Side-chain replacements in a minibinder against RQC P-site tRNA stabilizing factor

This site on the RQC P-site tRNA stabilizing factor from Synergistales posed a problem of mixed chemistry: a helical binder of 66 residues had to cover exposed nonpolar groups while accommodating the acidic and basic side chains beside them. Nothing was tested at the bench; all structures and binding effects were model predictions.

Target sequence: MAIRLDKFLKLARLVKRRTVAQEMVEAGAVRIDGRKVKPSSDVKVGSTLEVAFPRRLLVVEVLVDEEAVLKRRGCEPYRLIEDKRVNPETKLWDR

Starting binder: SEEEEEEDEDEKLIRKIISFEKKAKSKIKKNSGKEAKKYKELYKLYKSMSIFQLYANVDELMEQLN

Backbone model:
């Protein structure tokens, strides 16, 4: 069984709103197993997700890929591999 | 930690990136000649950026479309 990436991100509380999860994936902020993906891409137990925020990179291993289980209180949807603070990149128009 | 407040600011940046792509495609479609070339080059630059470069530069990218 598999779940859409955008739905997983929201149900696992990695992203607060599903529309933002869709936008993050479209902007290239999320990778599965090092690959670029779509909001509709399948997420399976054992997948590694990289989730990039402006100053933070989260790397997680997926533990649950069933929607009904993800919605349960106390669900542990992923194992945190890395939670790294990221320095801002250089601005290109800083003249 | 107040992740909800930081996520709101993060959400703004993400939405700007999405808005930039839509606006740039529109500018390319609606223009010709030198103007279209300008927007195509800006779009090519955008596509070459990492997500962290986009977070740092999206405001200026948007300004270049005006």
């Amino acid at each position: 069984m598999a779940i859409r990436l955008d739905k997983f991100l929201k149900l696992a509380r990695l992203v607060k709103r599903r529309t933002v999860a869709q936008e993050m994936v479209e902007a290239g902020a999320v990778r599965i197993d090092g690959r670029k993906v779509k909001p509709s891409s399948d997420v399976k137990v054992g997948s590694t997700l990289e989730v990039a925020f402006p100053r933070r990179l989260l790397v997680v291993e997926v533990l649950v890929d069933e929607e009904a289980v993800l919605k349960r209180r106390g669900c542990e949807p992923y194992r945190l591999i890395e939670d790294k603070r990221v320095n801002p990149e250089t601005k290109l128009w800083d003249r | 930690s107040e992740e909800e407040e930081e996520e709101d600011e993060d959400e703004k940046l993400i939405r700007k990136i999405i808005s930039f792509e839509k606006k740039a495609k529109s500018k390319i479609k609606k223009n010709s000649g030198k103007e279209a070339k300008k927007y195509k080059e800006l779009y090519k630059l955008y596509k070459s950026m990492s997500i962290f470069q986009l977070y740092a530069n999206v405001d200026e990218l948007m300004e270049q479309l005006n």

Each round began from the running best. Replaced residues belong to the binder, and their contact partners to the target.

Round 1 changed isoleucine 14 to threonine in the first helix, where it lay against target Glu23 and Met24. Predicted binding improved, and the replacement was kept. Threonine held both contacts, and binder Ile51 gained target Ala52, perhaps through a small settling of the interface.

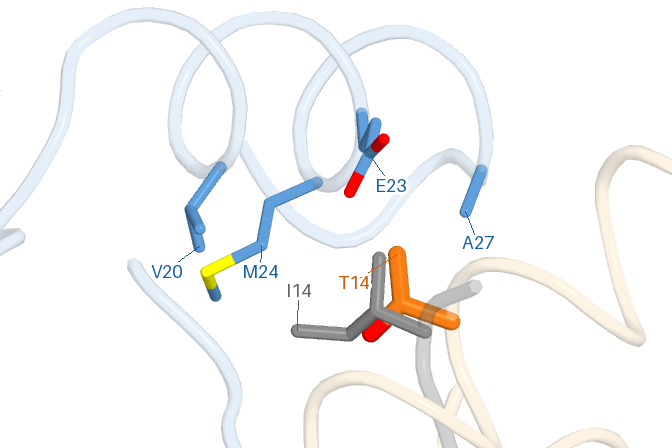
Isoleucine 14 (gray) to threonine (orange), with target Val20, Glu23, Met24 and Ala27 (blue). In every panel, a dashed line is a polar contact in that particular model; a bond that most other predictions lack is treated as absent in the text.

Round 2 combined glutamate 7 to glutamine, leucine 45 to tyrosine and leucine 54 to valine. Glu7 had paired with target Lys16, Leu45 had met Leu92 and Trp93, and Leu54 had grazed Ala27. The modelled interaction got weaker. The binder shifted, Val54 reached target Arg95, and binder positions 7 and 15 lost their salt bridges, a plausible cost.

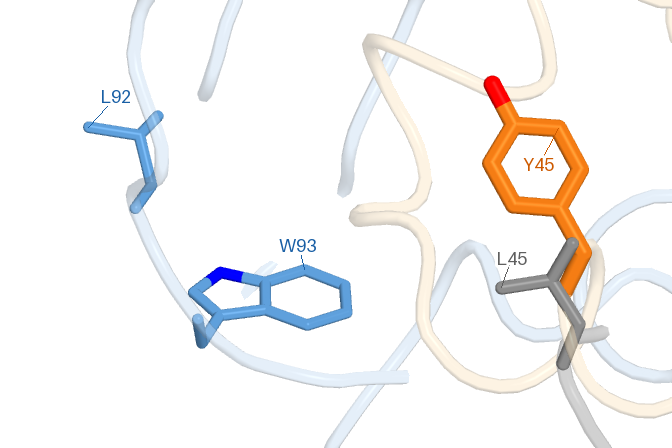
Leucine 45 to tyrosine, with target Leu92 and Trp93.

Round 3 changed glutamate 6 to proline, glutamate 11 to asparagine and isoleucine 51 to histidine. Glu6 had no stable partner, Glu11 had paired with target Arg17, and Ile51 had covered Gly28, Ala29 and Ala52. The set was computed to be unfavorable. Asn11 traded the salt bridge for a hydrogen bond to Glu23, while His51 still covered its patch. The lost charge or a helix-distorting proline may have been responsible.

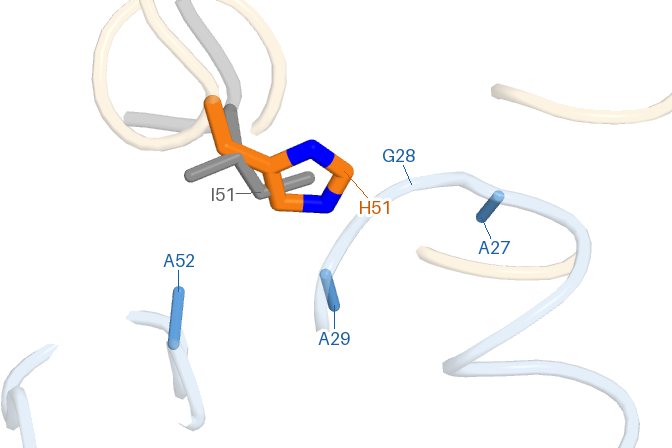
Isoleucine 51 to histidine, with target Ala27, Gly28, Ala29 and Ala52.

Round 4 brought isoleucine 18 to leucine, phenylalanine 52 to histidine and asparagine 66 to glutamine. Ile18 had touched target Glu23, Glu26 and Ala27; Phe52, in the third helix, had met Ala52, Leu57, Val86 and Glu89; Asn66 had been free. The combination was predicted to boost binding and became the running best. Leu18 kept the same partners and Gln66 stayed free, but His52 hydrogen-bonded to the backbone of target Phe53. That bond, unavailable to a phenyl ring, may have helped, though no variant isolated it.

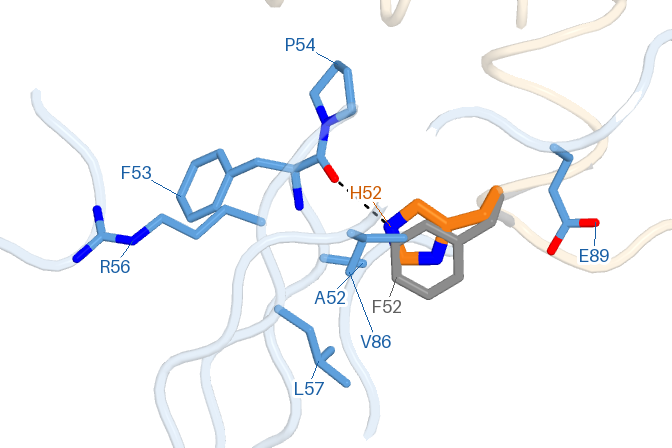
Phenylalanine 52 to histidine, with target Phe53, Pro54 and Val86.

Round 5 tried glutamate 11 to tyrosine, leucine 18 to lysine and leucine 61 to arginine, whose partners had included target Arg17, Ala27 and Trp93, respectively. Predicted binding was greatly reduced. All three contacts vanished, and new bonds from Tyr11 to the Lys16 backbone and from Lys18 to Glu26 apparently could not compensate.

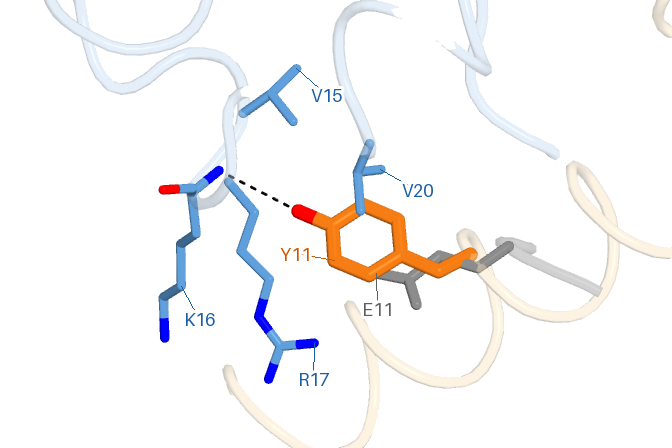
Glutamate 11 to tyrosine, with target Val15, Lys16, Arg17 and Val20.

Round 6 changed glutamate 7 to proline, arginine 15 to valine and asparagine 57 to serine. The first two had formed salt bridges with target Lys16 and Glu23, and Asn57 had hydrogen-bonded to the Leu92 backbone. The modelled interaction became far weaker. The binder moved and all three links disappeared, probably because proline and valine lack charge and serine lacks reach.

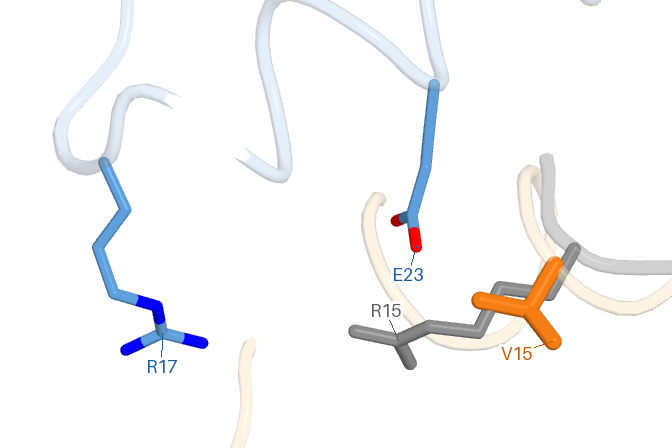
Arginine 15 to valine, with target Arg17 and Glu23.

Round 7 made arginine 15 to histidine, methionine 49 to tyrosine and glutamate 60 to isoleucine replacements, at contacts with target Glu23, Leu92 and Trp93, respectively. This was predicted to be severely damaging. Ile60 still met Trp93, but His15 and Tyr49 hardly reached their partners. Histidine, shorter and mostly neutral, was likely a poor substitute in the salt bridge.

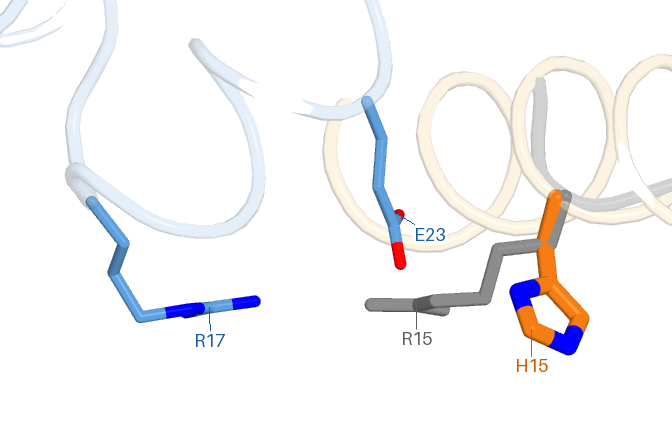
Arginine 15 to histidine, with target Arg17 and Glu23.

Round 8 changed leucine 45 to phenylalanine in the second helix, against target Trp93. Predicted binding was essentially unchanged, so leucine stayed. The ring also reached Leu92, suggesting that extra packing here was worth little.

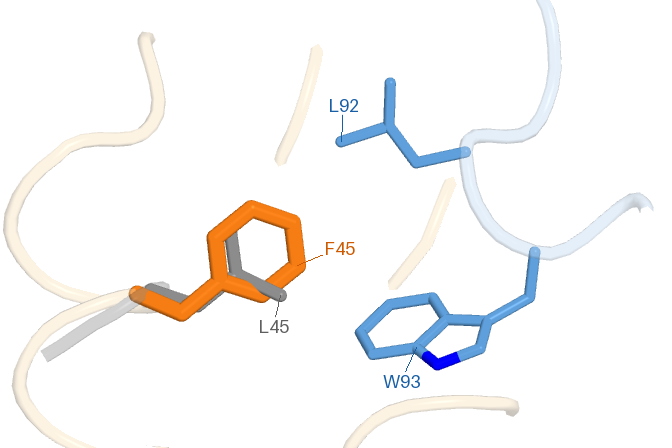
Leucine 45 to phenylalanine, with target Leu92 and Trp93.

Round 9 took threonine 14 to valine, beside target Glu23 and Met24. It was predicted to be tolerated, without gain, and threonine remained. The similarly shaped valine made the same contacts, so threonine's edge over isoleucine probably came from smaller size rather than its hydroxyl.

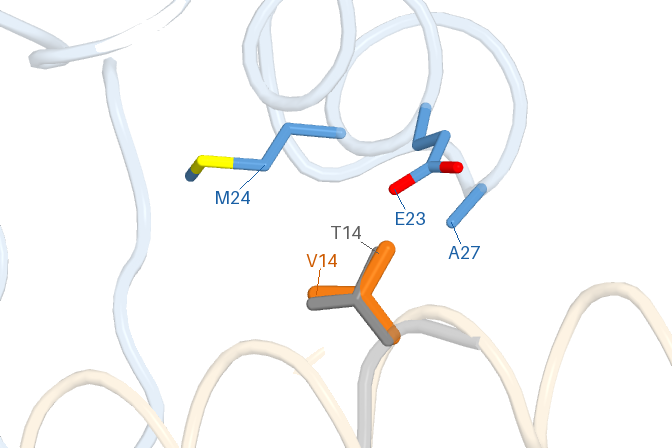
Threonine 14 to valine, with target Glu23, Met24 and Ala27.

Round 10 combined glutamate 4 to alanine, leucine 13 to tyrosine and asparagine 57 to valine. Glu4 had brushed target Lys16, Leu13 had rested on Pro54, and Asn57 had bonded to Leu92. The result was computed to be strongly unfavorable. In a shifted pose, Tyr13 scarcely met Pro54 and Val57 had no lasting partner. Valine's side chain cannot hydrogen-bond, which may explain part of the loss.

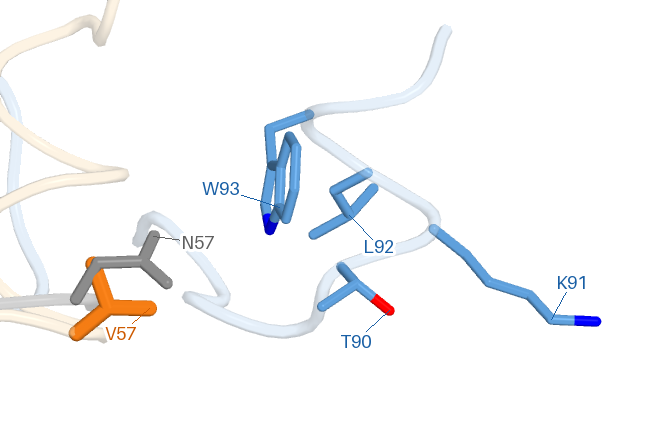
Asparagine 57 to valine, with target Thr90, Lys91, Leu92 and Trp93.

Round 11 changed aspartate 10 to asparagine, arginine 15 to lysine and glutamine 53 to arginine, which had touched target Pro54, Glu23 and Glu89, respectively. The modelled interaction stayed about level, and the running best stood. Asn10 kept Pro54, Arg53 grazed Leu92, and Lys15 preserved the Glu23 salt bridge, suggesting that either long cation could serve.

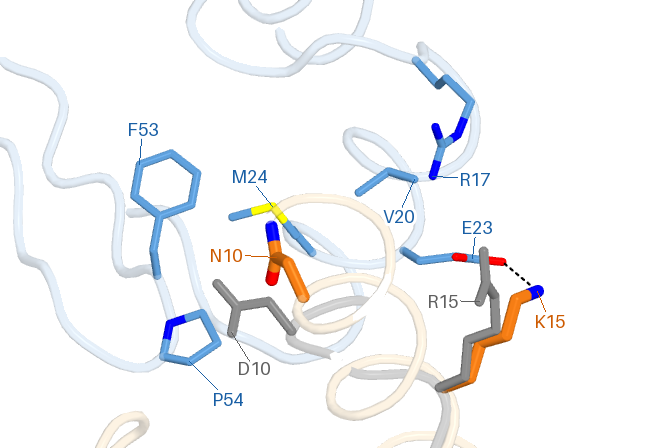
Aspartate 10 to asparagine and arginine 15 to lysine, with target Glu23 and Pro54.

Round 12 changed leucine 45 to tyrosine alone, at its contact with target Trp93. Predicted binding hardly moved, and leucine was retained. Tyr45 touched Leu92 and Trp93, so the loss in round 2 probably required one or both of the accompanying replacements.

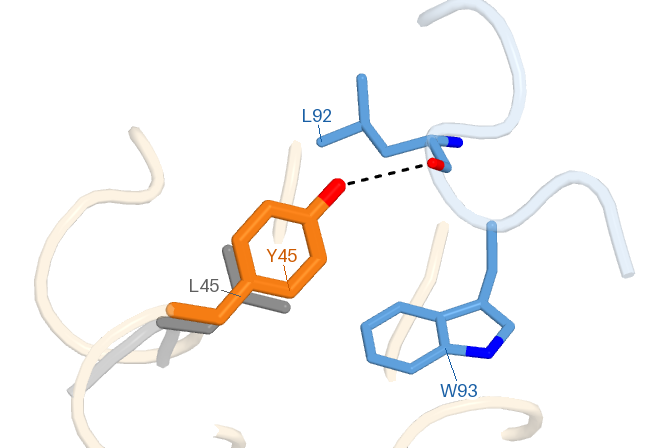
Leucine 45 to tyrosine, with target Leu92 and Trp93.

Round 13 tried glutamate 7 to aspartate, leucine 18 to tyrosine and alanine 56 to tryptophan. Their respective partners had included target Lys16, Ala27 and Glu89. The set was predicted to diminish binding sharply. Asp7 lost the salt bridge, Tyr18 lost Ala27, and Trp56 lay against Arg55 and Pro88. A shorter acid and two bulky rings may each have impaired the fit.

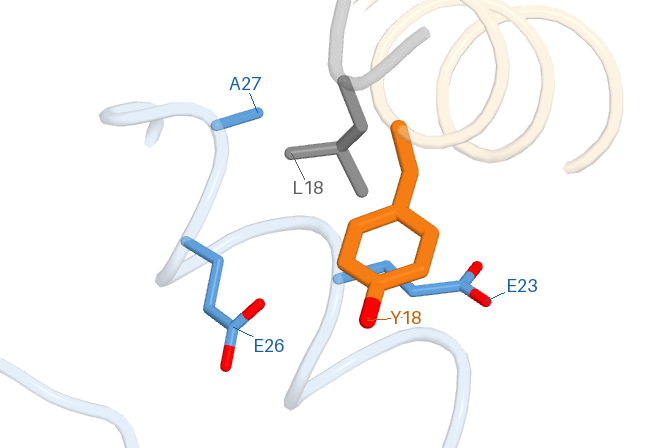
Leucine 18 to tyrosine, with target Glu23, Glu26 and Ala27.

Round 14 brought leucine 45 to valine, isoleucine 51 to tyrosine and glutamate 60 to phenylalanine. Leu45 and Glu60 had touched target Trp93, and Ile51 had covered Gly28, Ala29 and Ala52. Predicted binding fell steeply. The binder could not be placed reliably, leaving no contacts to explain why.

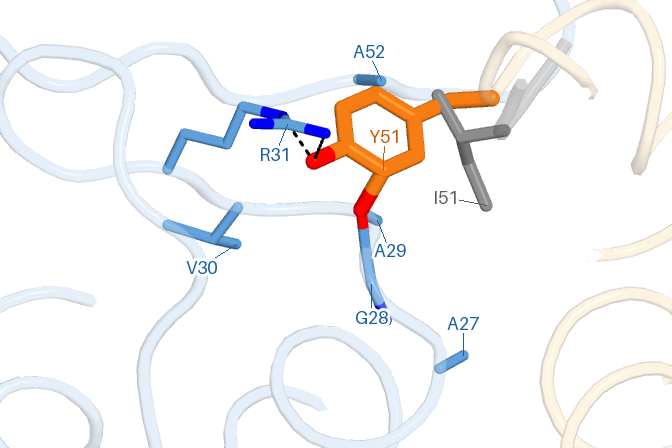
Isoleucine 51 to tyrosine, with target Gly28, Ala29 and Ala52.

Round 15 changed aspartate 10 to threonine in the first helix, against target Pro54. This was predicted to be advantageous and was carried forward. Thr10 also reached Met24 and Phe53, while binder Glu6 gained a salt bridge to Arg56 and binder Glu7 lost its bridge to Lys16. A neutral, methyl-bearing side chain likely suited this nonpolar patch better than a carboxylate.

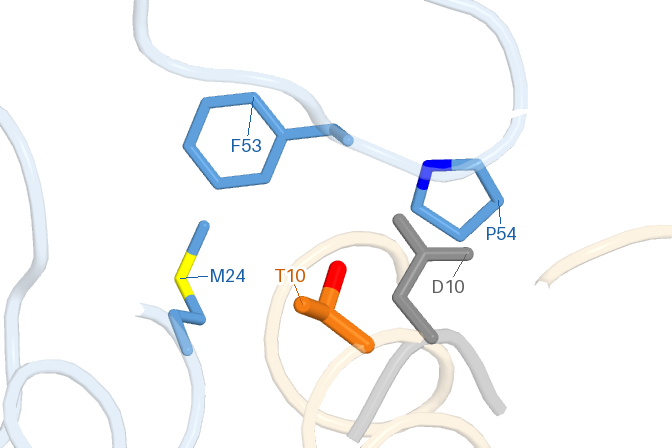
Aspartate 10 to threonine, with target Met24, Phe53 and Pro54.

Round 16 combined leucine 13 to tyrosine, isoleucine 51 to valine and leucine 61 to glutamine, whose partners had included target Pro54, Ala52 and Trp93, respectively. The modelled interaction weakened. Tyr13 only skimmed Pro54, Val51 lost Ala52, and Trp93 parted from binder positions 45, 60 and 61. Thinner nonpolar packing was the likely cause.

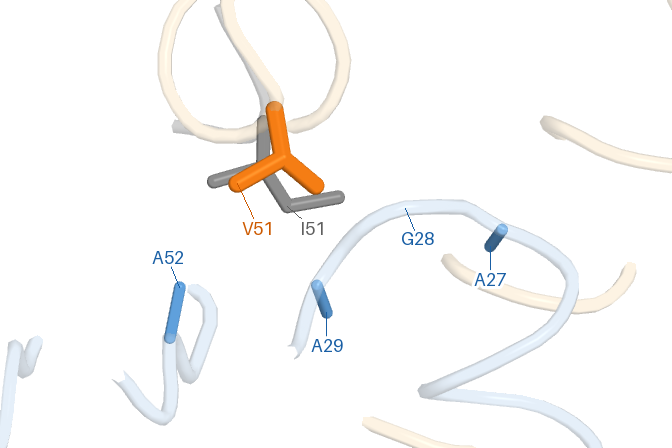
Isoleucine 51 to valine, with target Ala27, Gly28, Ala29 and Ala52.

Round 17 changed asparagine 57 to isoleucine, at the hydrogen bond to the backbone of target Leu92. Predicted binding was greatly reduced. No dependable complex emerged, but isoleucine's side chain cannot make that bond, and the result agreed with both earlier losses involving this position.

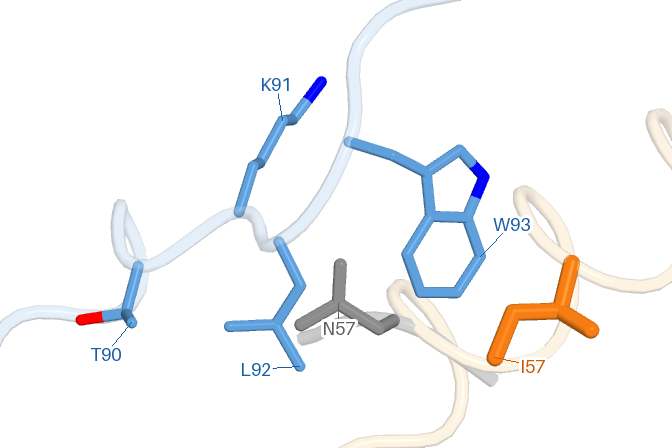
Asparagine 57 to isoleucine, laid onto the earlier pose, with target Thr90, Lys91, Leu92 and Trp93.

The best design overall came from round 15, with predicted binding far better than at the start. It carried Thr10, Thr14, Leu18, His52 and Gln66.

Final binder: SEEEEEEDETEKLTRKILSFEKKAKSKIKKNSGKEAKKYKELYKLYKSMSIHQLYANVDELMEQLQ

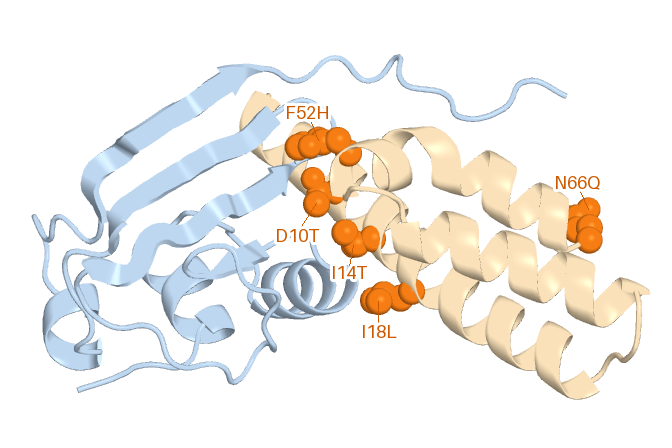
The final complex, with the target pale blue, the binder pale orange and side chains that differ from the start as orange spheres.

The predictions favored small, neutral side chains at binder positions 10 and 14 beside target Met24: threonine at 10, and threonine or valine at 14. They favored hydrogen bonds to the target backbone, most clearly from Asn57, with His52 and Tyr55 supplying others. On the less certain evidence of combined replacements, they favored binder glutamates 7 and 11 near target Lys16 and Arg17, arginine or lysine at 15 opposite Glu23, and aliphatic packing from binder Leu13, Leu18, Ile51 and Leu61. Position 45 accepted leucine, phenylalanine or tyrosine. The predictions argued against replacing Asn57, and against combinations that put proline in the first helix, tyrosine at 13, 18 or 51, or a polar residue at 61 facing target Trp93.